The starting design is a minibinder of 94 residues whose three helices sit against a mostly helical site on the Yarrowia protein YALI0D26323p. All structures and binding outcomes described here come from computation, and none has been measured.

Target sequence: MTKERYYESQERDLKKDIRSVERALFGLEDNVEGASLRALKAQKELDEAEADLEKARQEMKVARQRLDGYREQLKELRDARNGKTTPKKSQIDTLELMNEVEIVRGLGLDYLQKLEVRP

Starting design: SESAAEKRRLAKELRRLLKKLIDKLKVYVAKNRRKAIADGDKDYLAMVNRLGGEADDLEGILNEFLKSDLSIYSKSEFDIKIQAIRDAIRAVDN

The predicted pose of the binder on its target:
């Protein structure tokens, strides 16, 4: 084997290796792009789920406060009946107003709780 | 961005409506306190005074909201709070 034929063989083998790596890089670039797109989609879905969770928490809080208000109204009606007095319309109206105000107050107080958990 | 501008608009509306509710509650409490005293209705007077305390608590909350851009709230959190305040305003107007 001449020195010239030896170097030609080495150059040919290296060129094969270069082409092999070039094909692999093309495939790896596609894989990176695909994984990046899946990561972006997953993040978007997570953001949407977190928004839904917070909405549900607030809706539940409103419902619980409203339930407490109705129980208070029921208690006042039972107490008036047992005390042989008729509750005035103004007392019923004021109690209903207090229930709506309690809902607003409860929702407003969550601001302090959210500040405690923010980074 | 447009999302940040929307949140700033909702924060202004939230604070505006909360202020409106507080002002209406103070008028309601003052009026009905006088009526309860004139009627000698001690139980109703206690109830009206309790509502006055609730209005004071809301005023404290408003003062905290005025110190912040309220960016920690999502759009749906703003919407729920605004609707609750509107419901309370309707109740005080009746």
């Amino acid at each position: 084997m001449t020195k010239e034929r030896y170097y030609e063989s080495q150059e040919r083998d290296l060129k094969k290796d270069i082409r092999s790596v070039e094909r692999a890089l093309f495939g790896l670039e596609d894989n990176v792009e695909g994984a990046s797109l899946r990561a972006l989609k997953a993040q978007k879905e997570l953001d949407e789920a977190e928004a839904d969770l917070e909405k549900a928490r607030q809706e539940m809080k409103v419902a619980r406060q409203r339930l407490d208000g109705y129980r208070e109204q029921l208690k006042e009606l039972r107490d008036a009946r047992n005390g042989k007095t008729t509750p005035k319309k103004s007392q019923i109206d004021t109690l209903e107003l207090m229930n709506e105000v309690e809902i607003v107050r409860g929702l407003g107080l969550d601001y302090l709780q959210k500040l405690e958990v923010r980074p | 961005s447009e999302s940040a501008a929307e949140k700033r608009r909702l924060a202004k509306e939230l604070r505006r409506l909360l202020k409106k509710l507080i002002d209406k509650l103070k008028v309601y409490v003052a009026k009905n306190r006088r009526k309860a005293i004139a009627d000698g209705d001690k139980d109703y007077l206690a109830m009206v005074n309790r509502l006055g305390g609730e209005a004071d608590d809301l005023e404290g909350i408003l003062n905290e909201f005025l110190k912040s851009d309220l960016s920690i709230y999502s759009k749906s959190e703003f919407d729920i709070k605004i609707q609750a305040i509107r419901d309370a305003i309707r109740a005080v107007d009746n």

The binder's Leu21, Leu25, Leu51 and Leu58 cover a nonpolar stripe formed by the target's Leu97, Met98, Val101 and Val104. Toward one end, binder Tyr28 and Tyr44 hydrogen-bond to target Thr94; toward the other, the loop after the second helix lies over target Tyr111. Each trial mutates the template, meaning the best design so far.

The first trial puts aspartate in place of Glu54, which in the binder's second helix touches the similarly charged Glu102 of the target. Computed binding is about unchanged. The shorter side chain loses the packing but keeps its negative charge nearby, so any repulsion probably persists.

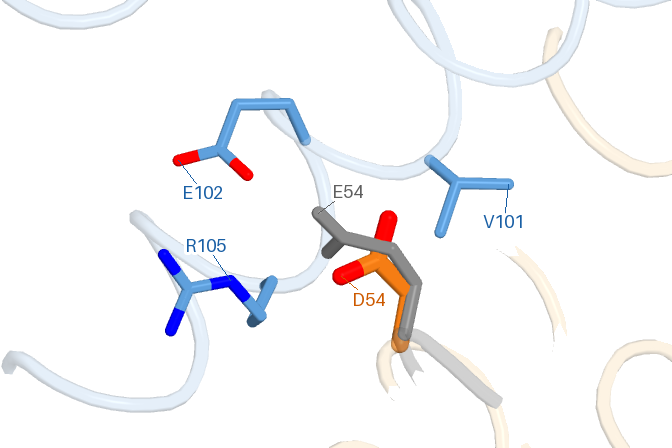
Aspartate (orange) in place of binder Glu54 (gray), with target Val101, Glu102 and Arg105 (blue). Here and below, any dashes link polar atoms that lie close in one sampled model; the discussion ignores those that don't recur across predictions.

The next trial combines methionine in place of Tyr73, tryptophan in place of Asp87 and methionine in place of Ala91. The loop tyrosine contacts target Asp110, Tyr111 and Lys114; in the third helix, Asp87 lies near target Glu100 and Ala91 touches Leu97. Together they are expected neither to help nor to hurt. Trp87 and Met91 both reach Glu100, while Met73 keeps only Tyr111, so gains may offset losses.

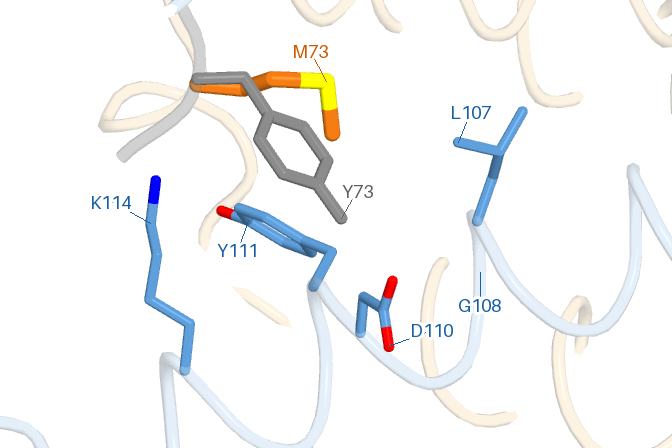
Methionine in place of Tyr73, with target Asp110, Tyr111 and Lys114.

Asparagine in place of binder Glu54 removes the charge beside target Glu102. Computed binding holds level. Asn54 hydrogen-bonds to Glu102, but binder Asp41 loses its salt bridge to target Lys88, perhaps cancelling any benefit.

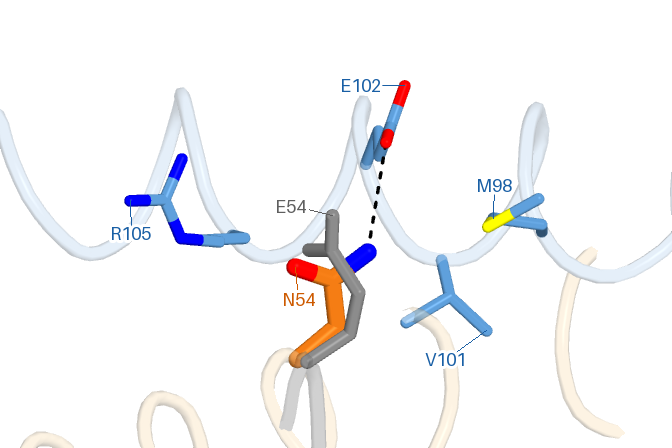
Asparagine in place of binder Glu54, with target Glu102 and Arg105.

Histidine in place of Leu51 comes with aspartate in place of Glu54 and alanine in place of Val92. Leu51, in the second helix, rests on target Leu97, Met98 and Val101; the other two touch Glu102 and Leu97, respectively. Computed binding goes down sharply, and no reliable pose emerges. A polar ring on the nonpolar stripe is a plausible cause, though this mutation is not tested alone.

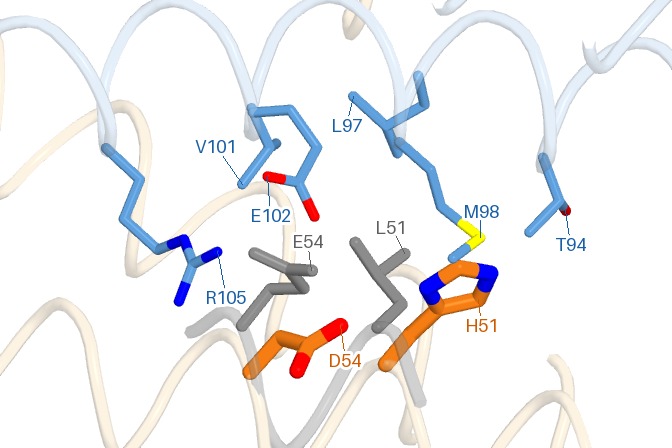
Histidine in place of Leu51 and aspartate in place of Glu54, overlaid on the template's pose, with target Leu97, Met98, Val101 and Glu102.

Another trial has alanine in place of Asp57, tryptophan in place of Phe65 and methionine in place of Leu70. Asp57 forms a salt bridge from the second helix to target Arg105, while Phe65 and the loop's Leu70 lean on target Tyr111. The set is expected to hurt. The binder shifts, and of the three only Trp65 keeps steady contact. Either the missing salt bridge or altered packing around Tyr111 could be responsible.

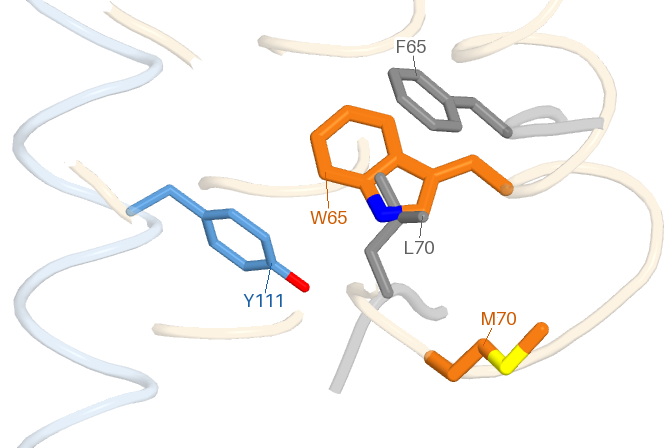
Tryptophan in place of Phe65 and methionine in place of Leu70, with target Tyr111 and the old binder overlaid on the new pose.

Arginine in place of Glu77 reverses a third-helix charge that pairs with target Lys114, hydrogen-bonds to Gln58 and lies near the target's Glu54 and Asp110. Computed binding goes down. The pose changes and Arg77 finds no lasting partner, suggesting that a long cation fits poorly beside Lys114.

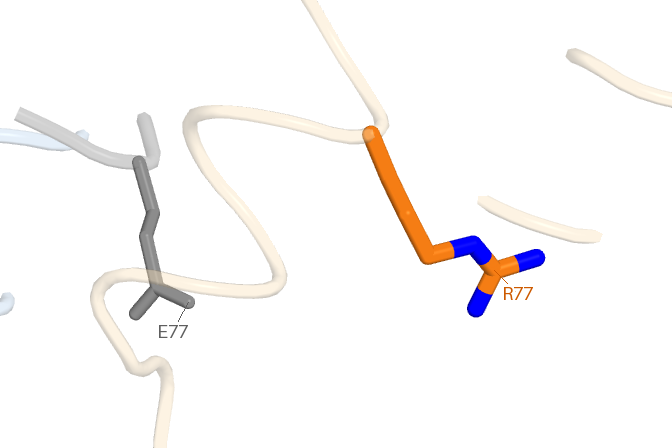
Arginine in place of Glu77, with the old binder overlaid on the new pose and no target residue near enough to draw.

Phenylalanine in place of Lys81 alters a third-helix residue that touches target Leu107, hydrogen-bonds to Gln58 and forms a salt bridge with Asp110. Computed binding goes up, and this design becomes the template. The ring settles against target Val104, Leu107, Gly108 and Tyr111, while binder Ile61 and Phe65 gain contact with target Leu112. Glycine has no side chain, so Gly108 probably leaves a hollow whose filling outweighs the lost polar bonds.

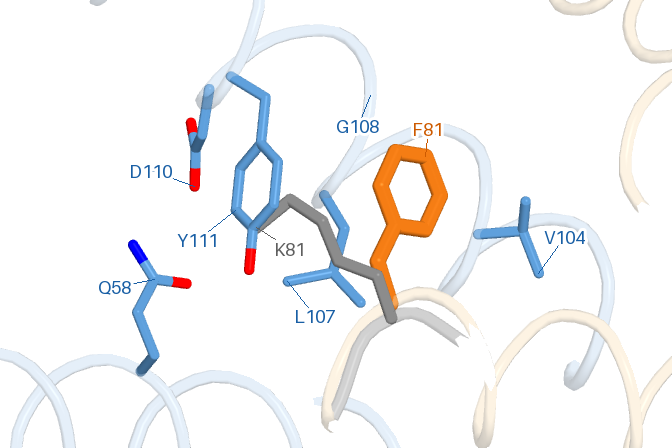
Phenylalanine in place of Lys81, with target Val104, Leu107, Gly108, Asp110 and Tyr111.

Phenylalanine in place of Tyr44 removes a second-helix hydroxyl that bonds to target Thr94. There is little change in computed binding. The ring still lies on target Ser90, Gln91 and Thr94, so the hydrogen bond appears dispensable.

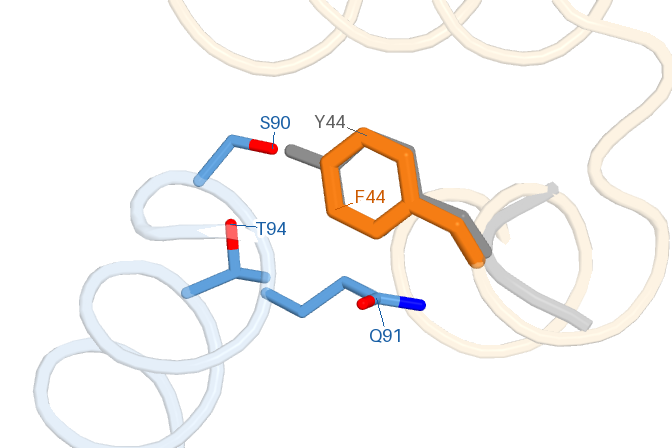
Phenylalanine in place of Tyr44, with target Ser90, Gln91 and Thr94.

In the loop, leucine goes in place of Tyr73, which now touches target Tyr111, Lys114 and Leu115 and hydrogen-bonds to the backbone of Tyr111. The expected effect is neutral. Leu73 retains only packing against Tyr111, implying that the other contacts add little here.

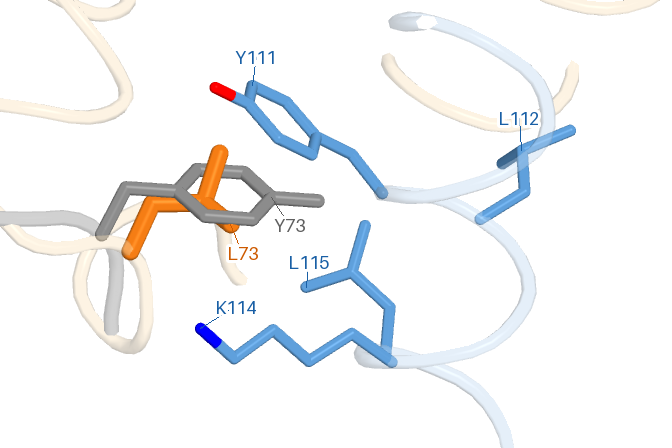
Leucine in place of Tyr73, with target Tyr111, Lys114 and Leu115.

Isoleucine in place of Leu18 and alanine in place of Leu25, both in the first helix, accompany histidine in place of Asp57. Leu18 grazes target Val104, Leu25 covers Leu97 and Val101, and Asp57 pairs with Arg105. Computed binding goes down. His57 hydrogen-bonds to Arg105, but Ile18 and Ala25 make no steady contact, and binder Leu51 loses target Val101. Thinner coverage of the stripe may contribute, as may the lost salt bridge.

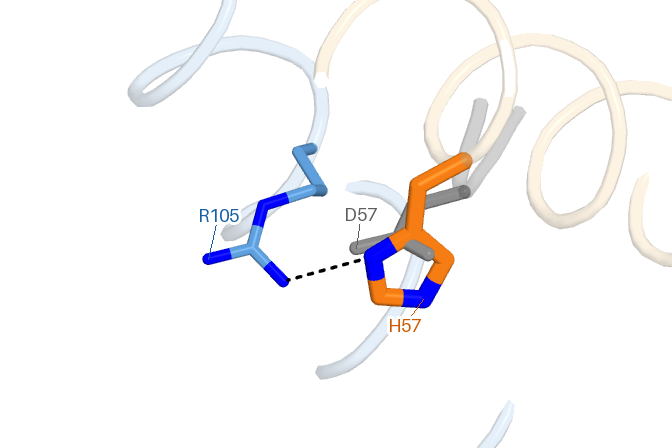
Histidine in place of Asp57, with target Arg105.

Alanine in place of Val92, tried alone, trims a third-helix contact with target Leu97. Computed binding stays much the same. Alanine still reaches Leu97, which strengthens the suspicion that His51 caused the earlier loss of a pose.

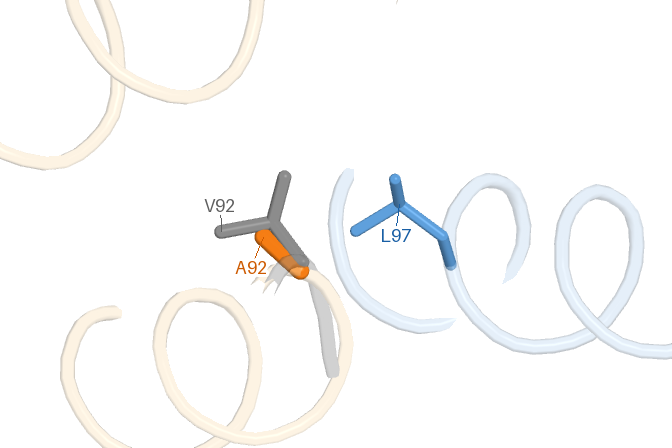
Alanine in place of Val92, with target Leu97.

The following trial puts tyrosine in place of Leu51, glutamine in place of Phe81 and serine in place of Ala88. These residues cover, respectively, the target's stripe, the patch around its Gly108, and its Glu100. The combination is expected to hurt badly. The binder can no longer be placed with confidence, probably because polar groups enter closely packed sites, although the blame cannot be divided.

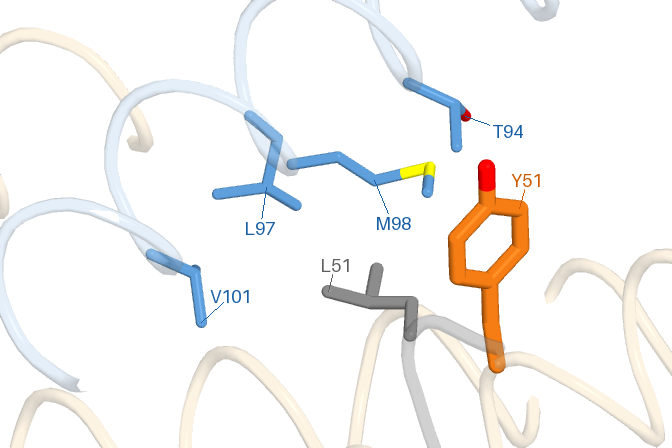
Tyrosine in place of Leu51, overlaid on the template's pose, with target Leu97, Met98 and Val101.

Asparagine in place of binder Glu54, still beside target Glu102, returns on the Phe81 template. Again computed binding hardly moves. Asn54 now leans on target Arg105, and the bridge from binder Asp41 to target Lys88 again disappears. Relieving this repulsion seems to bring no net gain.

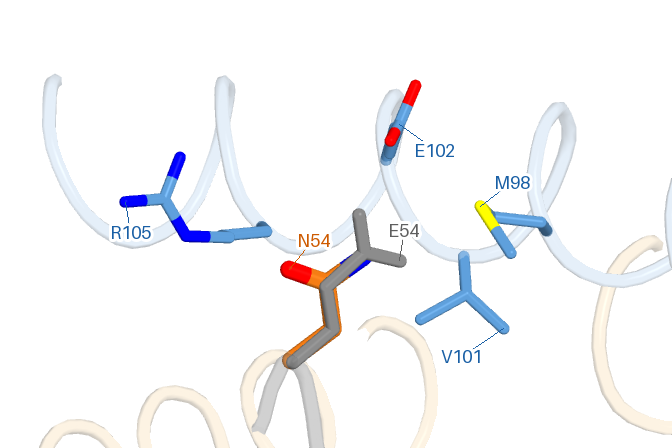
Asparagine in place of binder Glu54, with target Met98, Val101, Glu102 and Arg105.

Next come valine in place of Ile72, leucine in place of Glu77 and valine in place of Ala91. The loop's Ile72 touches target Leu115 and Arg118; Glu77 contacts Tyr111 and Lys114 near the target's Glu54; Ala91 meets Leu97 and Glu100. Computed binding goes up, and all three mutations enter the template. Leu77 packs against target Glu54, Gln58, Tyr111 and Lys114, Val91 adds Glu96, and Val72 only brushes Leu115. Broader packing and less charge repulsion are likely reasons, but no single mutation can be credited.

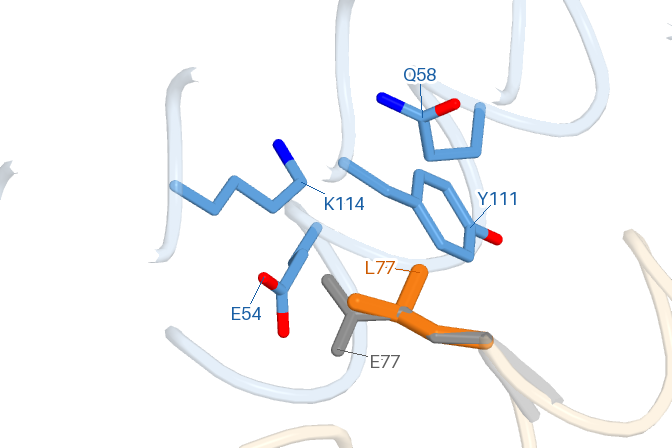
Leucine in place of Glu77, with target Glu54, Gln58, Tyr111 and Lys114.

Tyrosine in place of Asp39 joins leucine in place of Tyr73 and valine in place of Ile85. Asp39, in the first helix, pairs with target Lys88; Tyr73 holds Tyr111, Lys114 and Leu115; Ile85, in the third, touches Val104. These mutations are expected to hurt. Tyr39 scarcely reaches Lys88, Leu73 loses Tyr111, and Val85 stays on Val104. Since Leu73 was tolerated on the previous template, the lost salt bridge or the smaller valine may matter more.

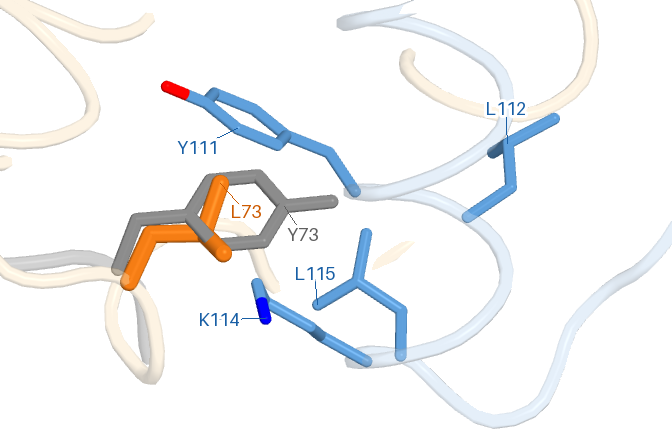
Leucine in place of Tyr73, with target Tyr111, Leu112, Lys114 and Leu115.

Glutamate in place of Asp43 lengthens a second-helix residue with no regular target partner. Computed binding is essentially unaffected. Glu43 just skims target Gln91, presumably too lightly to count.

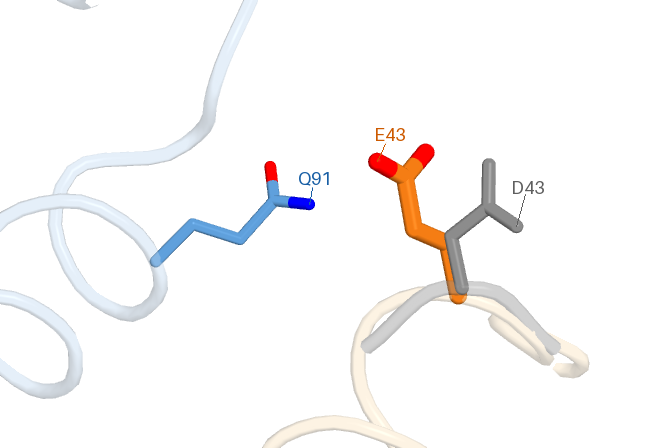
Glutamate in place of Asp43, with target Gln91.

Asparagine in place of Leu18 puts a polar group where leucine grazes target Val104. Computed binding goes down. Asn18 has no steady target contact, and binder Leu21 and Leu51 lose target Val104 and Val101, respectively. Leu18 may therefore support the helix packing that positions other residues.

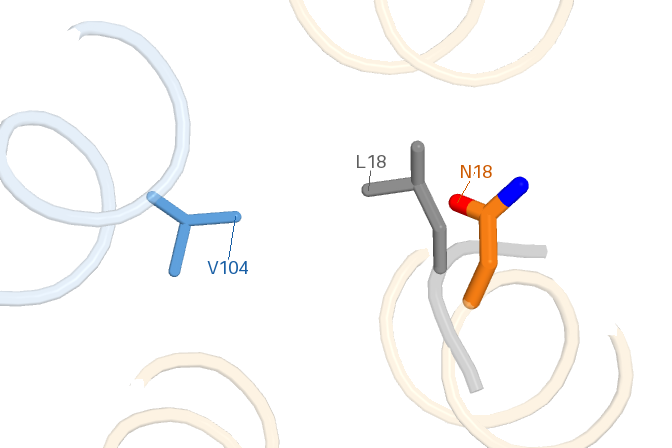
Asparagine in place of Leu18, with target Val104.

Phenylalanine in place of Tyr44 is repeated on the current template, where the tyrosine still bonds to target Thr94. It is expected to make little difference. The ring keeps its packing, again suggesting that the hydroxyl is optional.

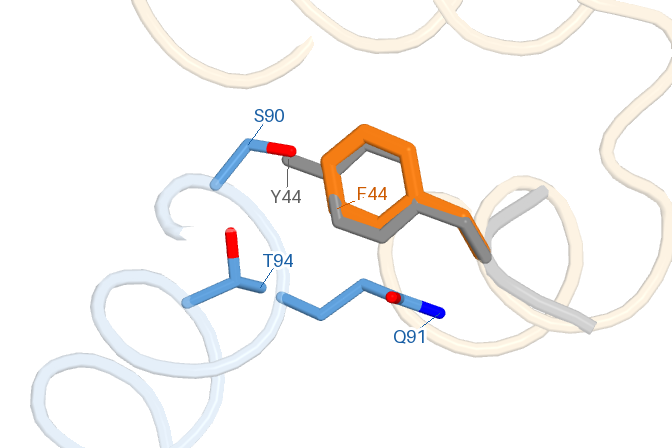
Phenylalanine in place of Tyr44, beside target Ser90, Gln91 and Thr94.

The best design carries Val72, Leu77, Phe81 and Val91. Its computed binding is far above that of the start, and its interface is predicted with confidence.

Final design: SESAAEKRRLAKELRRLLKKLIDKLKVYVAKNRRKAIADGDKDYLAMVNRLGGEADDLEGILNEFLKSDLSVYSKSLFDIFIQAIRDAIRVVDN

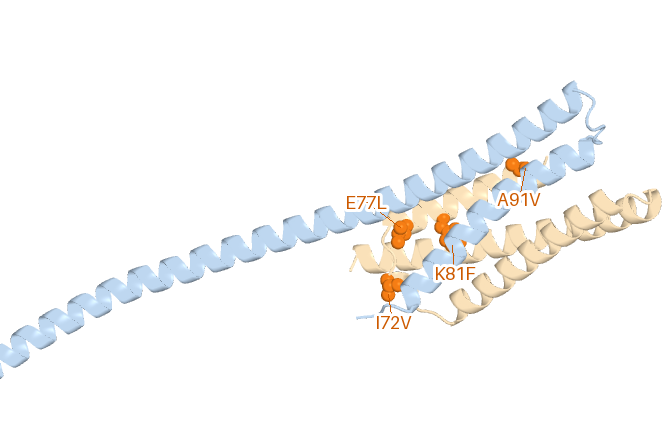
The final complex, with the target pale blue, the binder pale orange and the mutated side chains as orange spheres.

Against this target, the predictions favor continuous nonpolar cover from its Leu97 to its Leu112. Binder leucines 21, 25, 51 and 58 cover the stripe, apparently supported by Leu18, and Ile61 and Phe65 extend the contact. The clearest single gain is phenylalanine at binder position 81, over target Gly108. Leucine at 77 and valines at 72 and 91 are favored as a group. Aspartates at 39 and 57, facing target Lys88 and Arg105, seem worth keeping, though neither is tested alone.

Binder positions 43, 44, 54 and 92 tolerate conservative changes. The predictions disfavor arginine at 77, asparagine at 18 and, most strongly, combinations that bring a polar ring to position 51, in the middle of the nonpolar stripe.